The target was a PEP-CTERM sorting domain-containing protein from Deefgea, possibly a single domain of it: MTEMKKTLLALALCASAGASNAAFTTVYSDVTSHWSDNSFVLELNNLPTTGLVNLGFDLNIIGSWDGNNGWGPDRFNVKVNDSLVFSEVFDHFGADTSFHPVAGSVIQQGSGWGTSIYNMSIQPTFQNLLVTGGKLKVEWFANGPIWQGGSDESFAVSNISVAVAPVPEPETYALMGLGLVGLLAARRRKHK

The starting binder was a 119-residue nanobody (VHH): QVQLVESGGGLVQAGGSLRLSCAASGITSSIRVQGWYRQAPGKERELVAGIIRRNDKIYYADSVKGRFTISRDNAKNTVYLQMNSLKPEDTAVYYCAAKAKLYPYEYYWGQGTQVTVSS

This is the structural model for those sequences.
């Protein structure tokens, strides 16, 4: 690829990123499933010092989660950098589930001892999260007054993705500037 | 099916003790959680104590901690609630309850036993 095409491609990528929120860049992806009956933690470092983050994952609510009228309420929670951003009751036996997912995001509706599966990537809750300090800590966890755990009730998070808003790197701006300076210097030599 | 039968209720003076029993029968191996609820007149039913079959972890409501003790005897399929230092506000119908891995019904209840604590 010639230097002109590389430069045009870089400019097109920057312009595309600046023109659309859909231009978030994925910096972490894990397609596997992480089961837990307590908590699961993801820590990422070396993110932009300040920026917006989209967090994606599928949520499996597994087993006998109870609402307010039984052995619950059983809550699923998410903290982002120690701030609680999601906390909802899930009830596989009655009508006490407090989570109201975006239309089309229920992959599977479970009941009793079955499993509910939700596409959490399209919930507004996990989009455009402000992250500072260049790191992201996500804690997914479940609790309740008489949380049973184990084979009775648990969760899994899968297809985890983290994307960051476009923040042009200083090197990108420097390369654009150095390319222009180099081009101008080459023109001067040719006239001498 | 699971059947739960309570016994041991009655009238007691404040400061006294009672021991409630809950005998389980039927498909008792399916039971995952057992415990006791109570309902005072005009109030909603509340969880008093529970015991998780998988690991014997125990829950107590704050109002009974230190005074009530839940235990179970697997050989007799029986769960007990030892109630000490009883107060008039403990007056209620006490229900044995269980959650079982069964279909189509997962929640099971006894018929209740009255506990009355006089001042």

Residues are numbered sequentially along each chain, without an antibody numbering scheme. All structures and binding outcomes described here came from computation, and none was measured.

The site consisted almost entirely of target loops. It combined aromatic side chains (Trp71, Phe93, Trp113), acidic ones (Asp66, Asp152, Glu153) and a glycine-rich stretch from Gly144 to Gly150. In the starting model, the binder's CDR1, CDR3 and framework surrounded target Trp71, while CDR2 lay along the glycine-rich stretch. Binder Arg32 formed a salt bridge with target Asp152, and binder Lys99 paired with Asp66 and Glu153.

Every mutation below was made in the binder. Each mutant was built from and compared with the working design, the best sequence up to that point.

## Mutant 1

Lys101→Trp and Tyr107→Leu, both in CDR3, were predicted to be strongly deleterious. Lys101 had rested against target Trp113. Tyr107 had hydrogen-bonded to target Asp66 and packed against Gly70, Trp71 and Phe93. The mutant could not be placed reliably, so its contacts were unknown. Leucine may have been a poor substitute for a flat ring among aromatic neighbors, although the bulky tryptophan could also have been responsible.

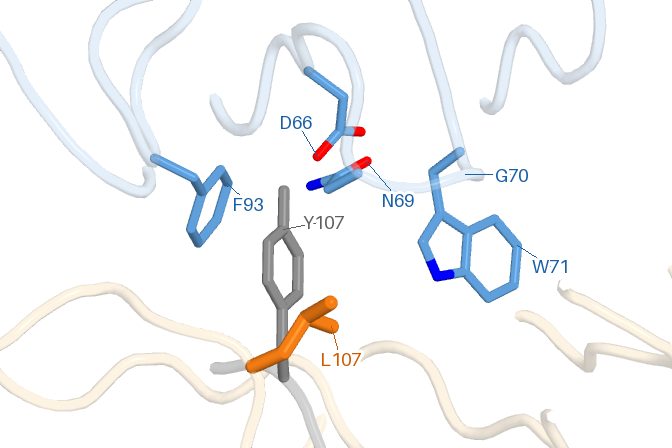
Tyr107→Leu near target Asp66, Trp71 and Phe93, with the old side chain in gray, the new one in orange and target residues in blue. Dashes in these pictures mark polar contacts in a single prediction; the text goes by what most predictions agree on, which may be fewer bonds.

## Mutant 2

The CDR2 pair Arg54→Leu and Tyr59→Asn was predicted to weaken binding greatly. Arg54 had hydrogen-bonded to the backbone of target Gln148 and touched Gly150, while Tyr59 had covered target Pro145 and Ile146. No dependable pose emerged. Leucine cannot donate a side-chain hydrogen bond and asparagine offers little nonpolar surface, so either could have loosened CDR2.

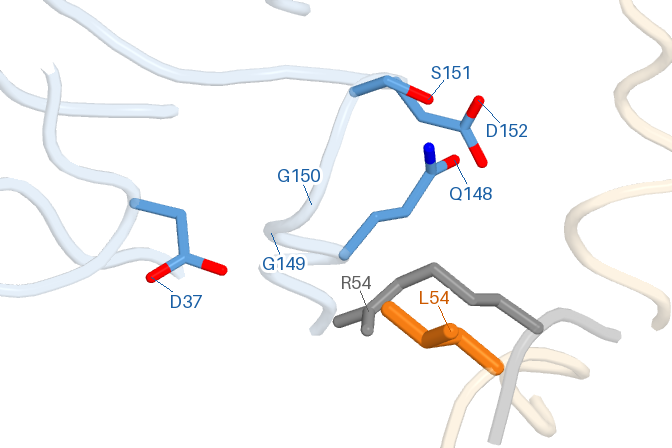
Arg54→Leu beside target Gln148, Gly149 and Gly150.

## Mutant 3

With Ile51→Leu and Arg54→Phe in CDR2, the nanobody was predicted to bind far worse. Ile51 had only grazed target Ile146, whereas Arg54 had supplied the hydrogen bond to the Gln148 backbone. The binding mode was uncertain. Glycine-rich loops expose backbone carbonyls, which plausibly suited arginine better than a nonpolar ring, though an effect of Leu51 could not be excluded.

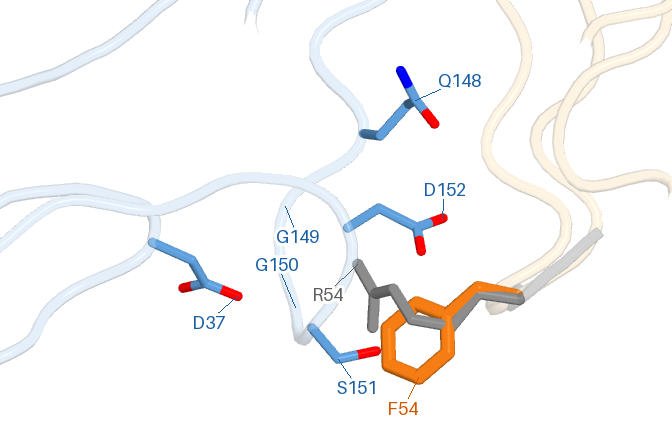
Arg54→Phe next to the target segment from Gln148 to Asp152.

## Mutant 4

Gly35→Asn in CDR1 and Glu106→Tyr in CDR3 had a positive predicted effect. Gly35 had scarcely reached target Trp71, but Asn35 packed against it. Glu106 had contacted only target Phe93, whereas Tyr106 also met Trp113. Binder Tyr107 gained a hydrogen bond to target Asn69. In exchange, binder Leu47, Ile52 and Tyr59 lost their packing with Trp71, Ile146 and Pro145, respectively.

Asparagine probably filled space that glycine had left empty, and tyrosine replaced a negative charge near an acidic site with a ring suited to aromatic neighbors. Their contributions could not be separated. Both were carried into the new working design.

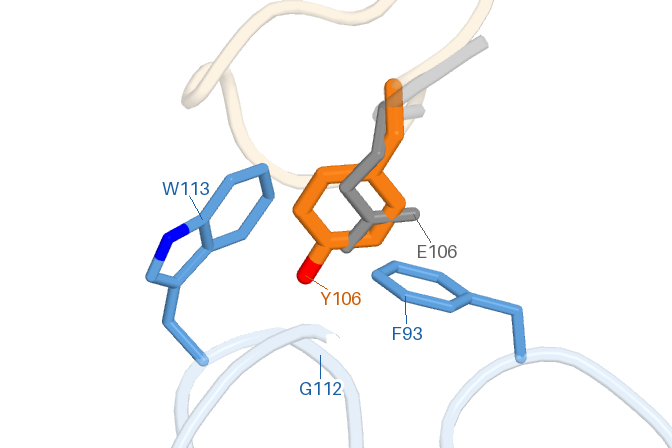
Glu106→Tyr with target Phe93, Gly112 and Trp113.

## Mutant 5

Arg54→Ser and Tyr59→Phe in CDR2 were predicted to be deleterious. Arg54 had bonded to the target's Gln148 backbone and lain against Gly149 and Gly150. Ser54 lost these interactions and only brushed Asp152. Phe59 retained the tyrosine's packing with target Ile146, and binder Trp109 gained contact with Trp71. The losses pointed to position 54, where serine was probably too short to reach the backbone.

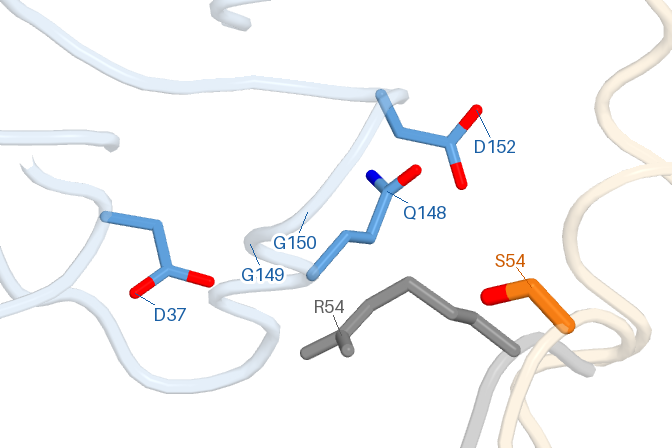
Arg54→Ser near target Gln148, Gly149, Gly150 and Asp152.

## Mutant 6

The predicted effect of Ala97→Val and Tyr107→Ile in CDR3 was strongly negative. Ala97 had sat against target Trp71. Tyr107 had packed against Trp71 and Phe93 and hydrogen-bonded to Asp66 and Asn69. The model did not settle on a trustworthy complex. Valine may have crowded Trp71, or branched isoleucine may have failed to reproduce the ring's flat contact surface.

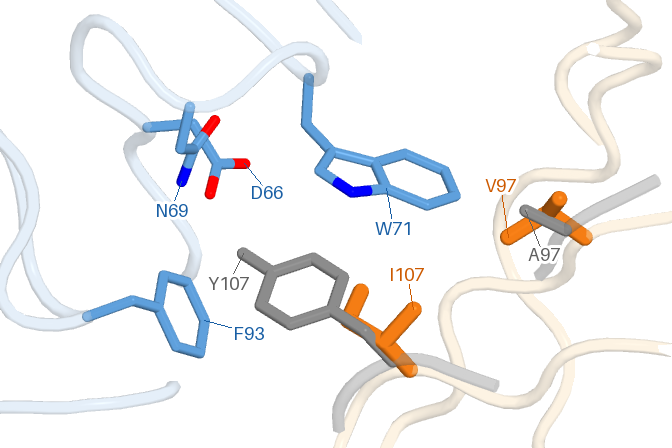
Tyr107→Ile and Ala97→Val with target Asp66, Asn69, Trp71 and Phe93.

## Mutant 7

Tyr59→Glu in CDR2 with Lys99→Glu in CDR3 was predicted to bind much worse. Lys99 had formed a salt bridge with target Asp66, hydrogen-bonded to Ser64 and Gln148, and packed against Trp71, Phe93 and Trp113. Tyr59 had covered target Ile146. Although no reliable pose was obtained, charge reversal beside Asp66 was a likely cause. Placing a carboxylate against nonpolar Ile146 may have added to the penalty.

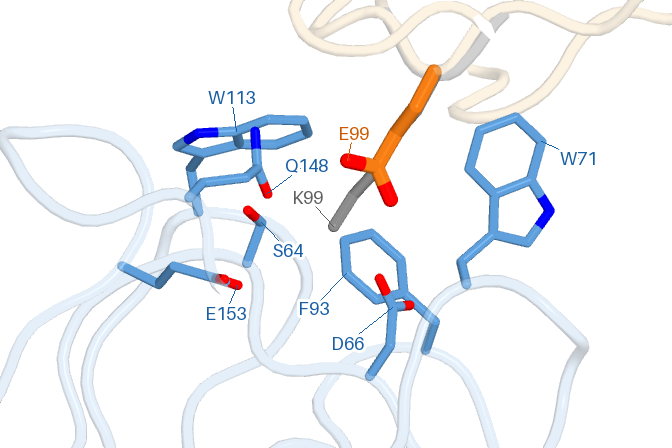
Lys99→Glu, laid onto the working design's pose, among target Ser64, Asp66, Trp71, Gln148 and Glu153.

## Mutant 8

Lys57→Arg in CDR2 and Tyr106→Lys in CDR3 were predicted to weaken binding markedly. Arg57 formed a hydrogen bond to the backbone of target Trp147, which lysine had hardly touched, and binder Lys101 gained a salt bridge with Asp152. However, Lys106 made no persistent contact where tyrosine had met target Phe93 and Trp113. Binder Asn35 also lost its packing with Trp71, and Tyr107 with Phe93. The added polar interactions apparently did not offset the loss of packing on the target's aromatic residues.

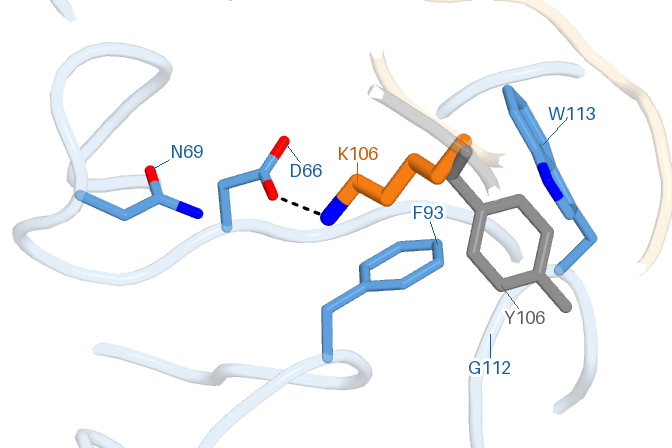
Tyr106→Lys near target Phe93, Gly112 and Trp113.

## Mutant 9

A large negative effect was predicted for Ile52→Arg in CDR2 with Tyr107→His in CDR3. Ile52 had packed against target Gln148, and Tyr107 had lain against Trp71 and Phe93 while bonding to Asp66 and Asn69. The mutant's position on the target was unresolved. Histidine, though aromatic, is smaller and more polar than tyrosine and may have packed less well. Alternatively, the long, charged arginine may not have fitted.

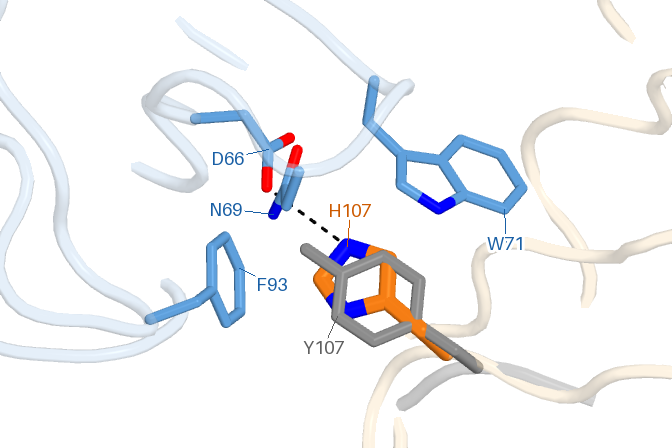
Tyr107→His beside target Asp66, Asn69, Trp71 and Phe93.

## Mutant 10

The reversion Asn35→Gly in CDR1, combined with Pro104→Glu in CDR3, was predicted to bind worse. Position 35 again barely reached target Trp71, and neither residue at 104 made a stable target contact. Binder Leu47, Ile52 and Tyr59 recovered their starting contacts, but Arg54 lost its packing with target Gly149 and Tyr107 its hydrogen bond to Asn69. This was consistent with a useful role for Asn35, although replacing proline could have loosened CDR3 independently.

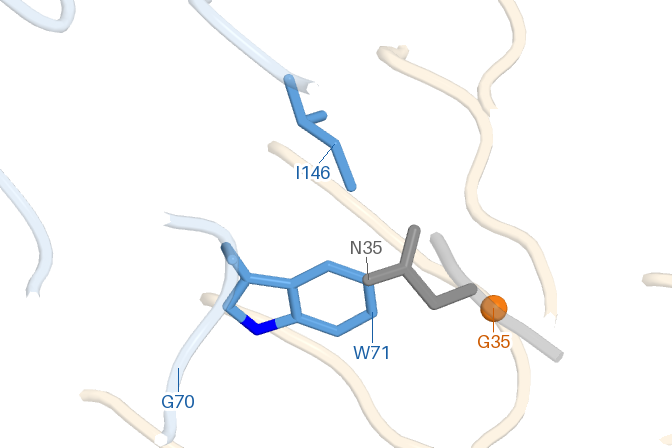
Asn35→Gly with target Gly70, Trp71 and Ile146.

## Mutant 11

Arg32→Asn in CDR1 and Tyr107→Met in CDR3 were predicted to be highly deleterious. Arg32 had formed the salt bridge with target Asp152, which neutral asparagine could not maintain. Methionine lacked the rigid ring that Tyr107 had presented to target Trp71 and Phe93. Either loss could have mattered, and no credible pose was available to distinguish them.

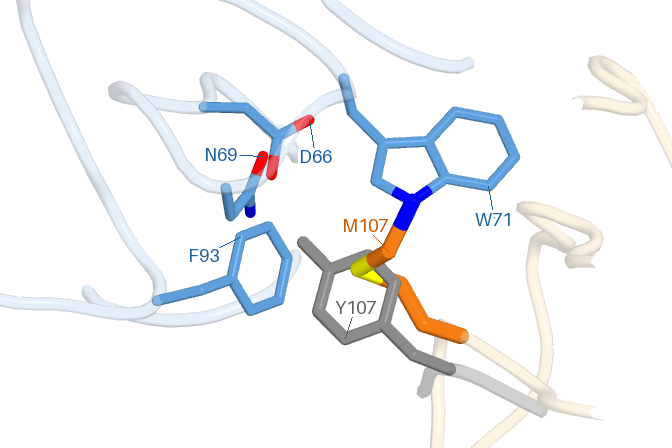
Tyr107→Met near target Asp66, Asn69, Trp71 and Phe93.

## Mutant 12

Arg32→Leu in CDR1 together with Tyr59→Met in CDR2 was predicted to weaken binding substantially. Leu32 packed against target Trp113 but gave up the salt bridge with Asp152, which binder Lys101 took over. Met59 preserved the contact with target Ile146, while binder Lys99 lost its packing with Phe93. The result suggested that neither nonpolar contact at 32 nor a substitute salt bridge replaced the arginine, although methionine may have shared the blame.

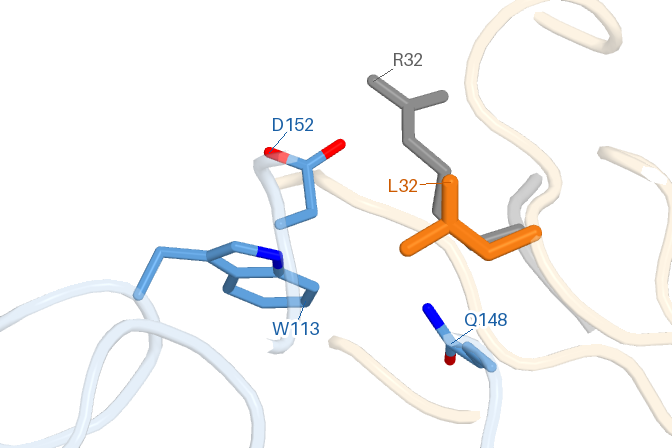
Arg32→Leu with target Trp113, Gln148 and Asp152.

## Mutant 13

The mutant carrying Asn35→Lys in CDR1 and Lys101→Asn in CDR3 was predicted to bind far worse. Asn35 had packed against target Trp71, and Lys101 against Trp113. The new complex could not be modelled with confidence. Lysine may have been too long, or too costly to bury, beside Trp71, and the shorter asparagine may have fallen short of Trp113.

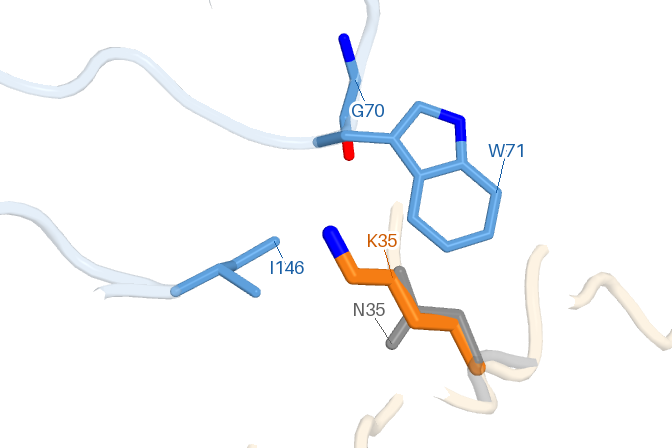
Asn35→Lys, overlaid on the working design's pose, near target Gly70, Trp71 and Ile146.

## Mutant 14

Val33→Ile in CDR1 and Tyr107→Phe in CDR3 were predicted to strengthen binding. Ile33 kept valine's contacts with target Trp71 and Gln148, and the longer side chain also reached Ile146. Phe107 lost the hydrogen bonds to target Asp66 and Asn69 but still packed against Trp71 and Phe93. Binder Ile52 regained contact with Ile146, and Tyr106 extended to Gly112.

The hydroxyl at 107 was therefore dispensable in this combination, suggesting that the six-membered ring mattered more. Neither mutation was tested alone, and both were carried into the working design.

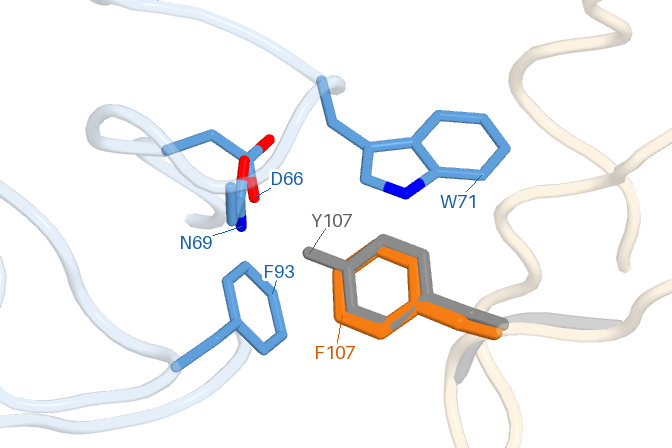
Tyr107→Phe with target Asp66, Asn69, Trp71 and Phe93.

## Mutant 15

For Lys57→Ile in CDR2 and Tyr106→Leu in CDR3, the predicted effect was sharply negative. Lys57 had only skimmed target Gly144, Pro145 and Trp147, whereas Tyr106 had packed against Phe93, Gly112 and Trp113. No convincing pose was found. Leucine may have been too small to span that surface, but both mutants that removed Tyr106 also changed Lys57, so the cause remained uncertain.

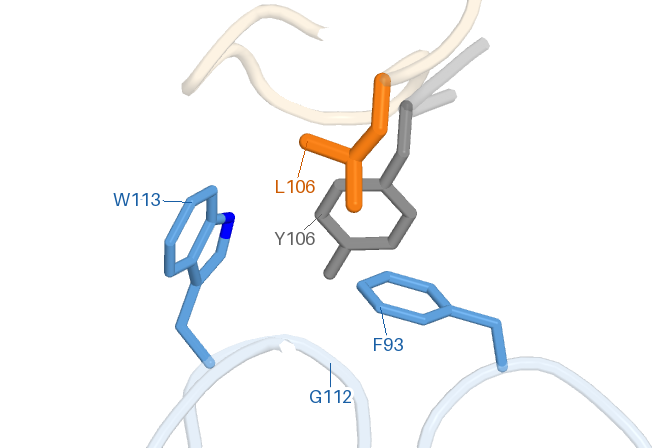
Tyr106→Leu beside target Phe93, Gly112 and Trp113.

## Final design and site preferences

Mutant 14 was the best design overall. It carried Val33→Ile, Gly35→Asn, Glu106→Tyr and Tyr107→Phe, had a confidently modelled interface, and was predicted to bind far better than the starting nanobody.

Its sequence was: QVQLVESGGGLVQAGGSLRLSCAASGITSSIRIQNWYRQAPGKERELVAGIIRRNDKIYYADSVKGRFTISRDNAKNTVYLQMNSLKPEDTAVYYCAAKAKLYPYYFYWGQGTQVTVSS

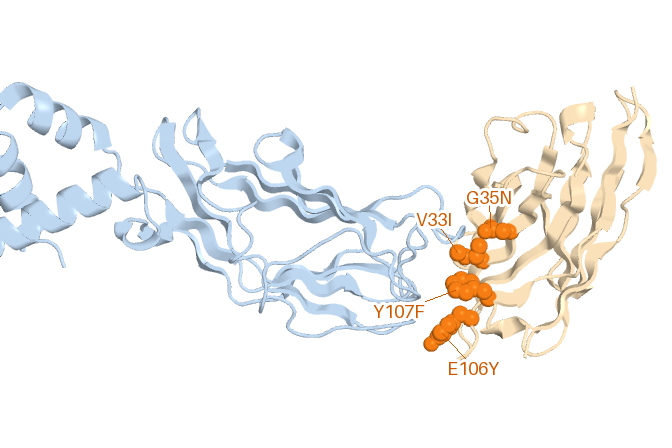
The final complex, with the target in pale blue, the binder in pale orange and the side chains that differ from the start as orange spheres.

Because all mutations came in pairs, the preferences at individual positions were inferences. The predictions favored close packing around target Trp71, with binder Ile33 and a compact Asn35 alongside the small Ala97 and the framework residue Tyr37, which also hydrogen-bonded to the Gly70 backbone. They favored six-membered aromatic rings in CDR3: tyrosine at 106 against target Phe93 and Trp113, and phenylalanine or tyrosine at 107 against Trp71 and Phe93.

The polar parts of the site favored long, basic side chains. Binder Lys99 paired with target Asp66, Arg32 paired with Asp152, and Arg54 reached the Gln148 backbone. Binder Ile52 and Tyr59 covered target Ile146, and Lys101 lay against Trp113, although the exact requirements at these positions were less clear.

The predictions argued against reversing the charge at 99, placing short or nonpolar residues at 32 or 54, introducing lysine at 35, and replacing the rings at 106 or 107 with non-aromatic side chains or, at 107, histidine. Extra polar contacts did not rescue the predicted binding when aromatic packing was lost.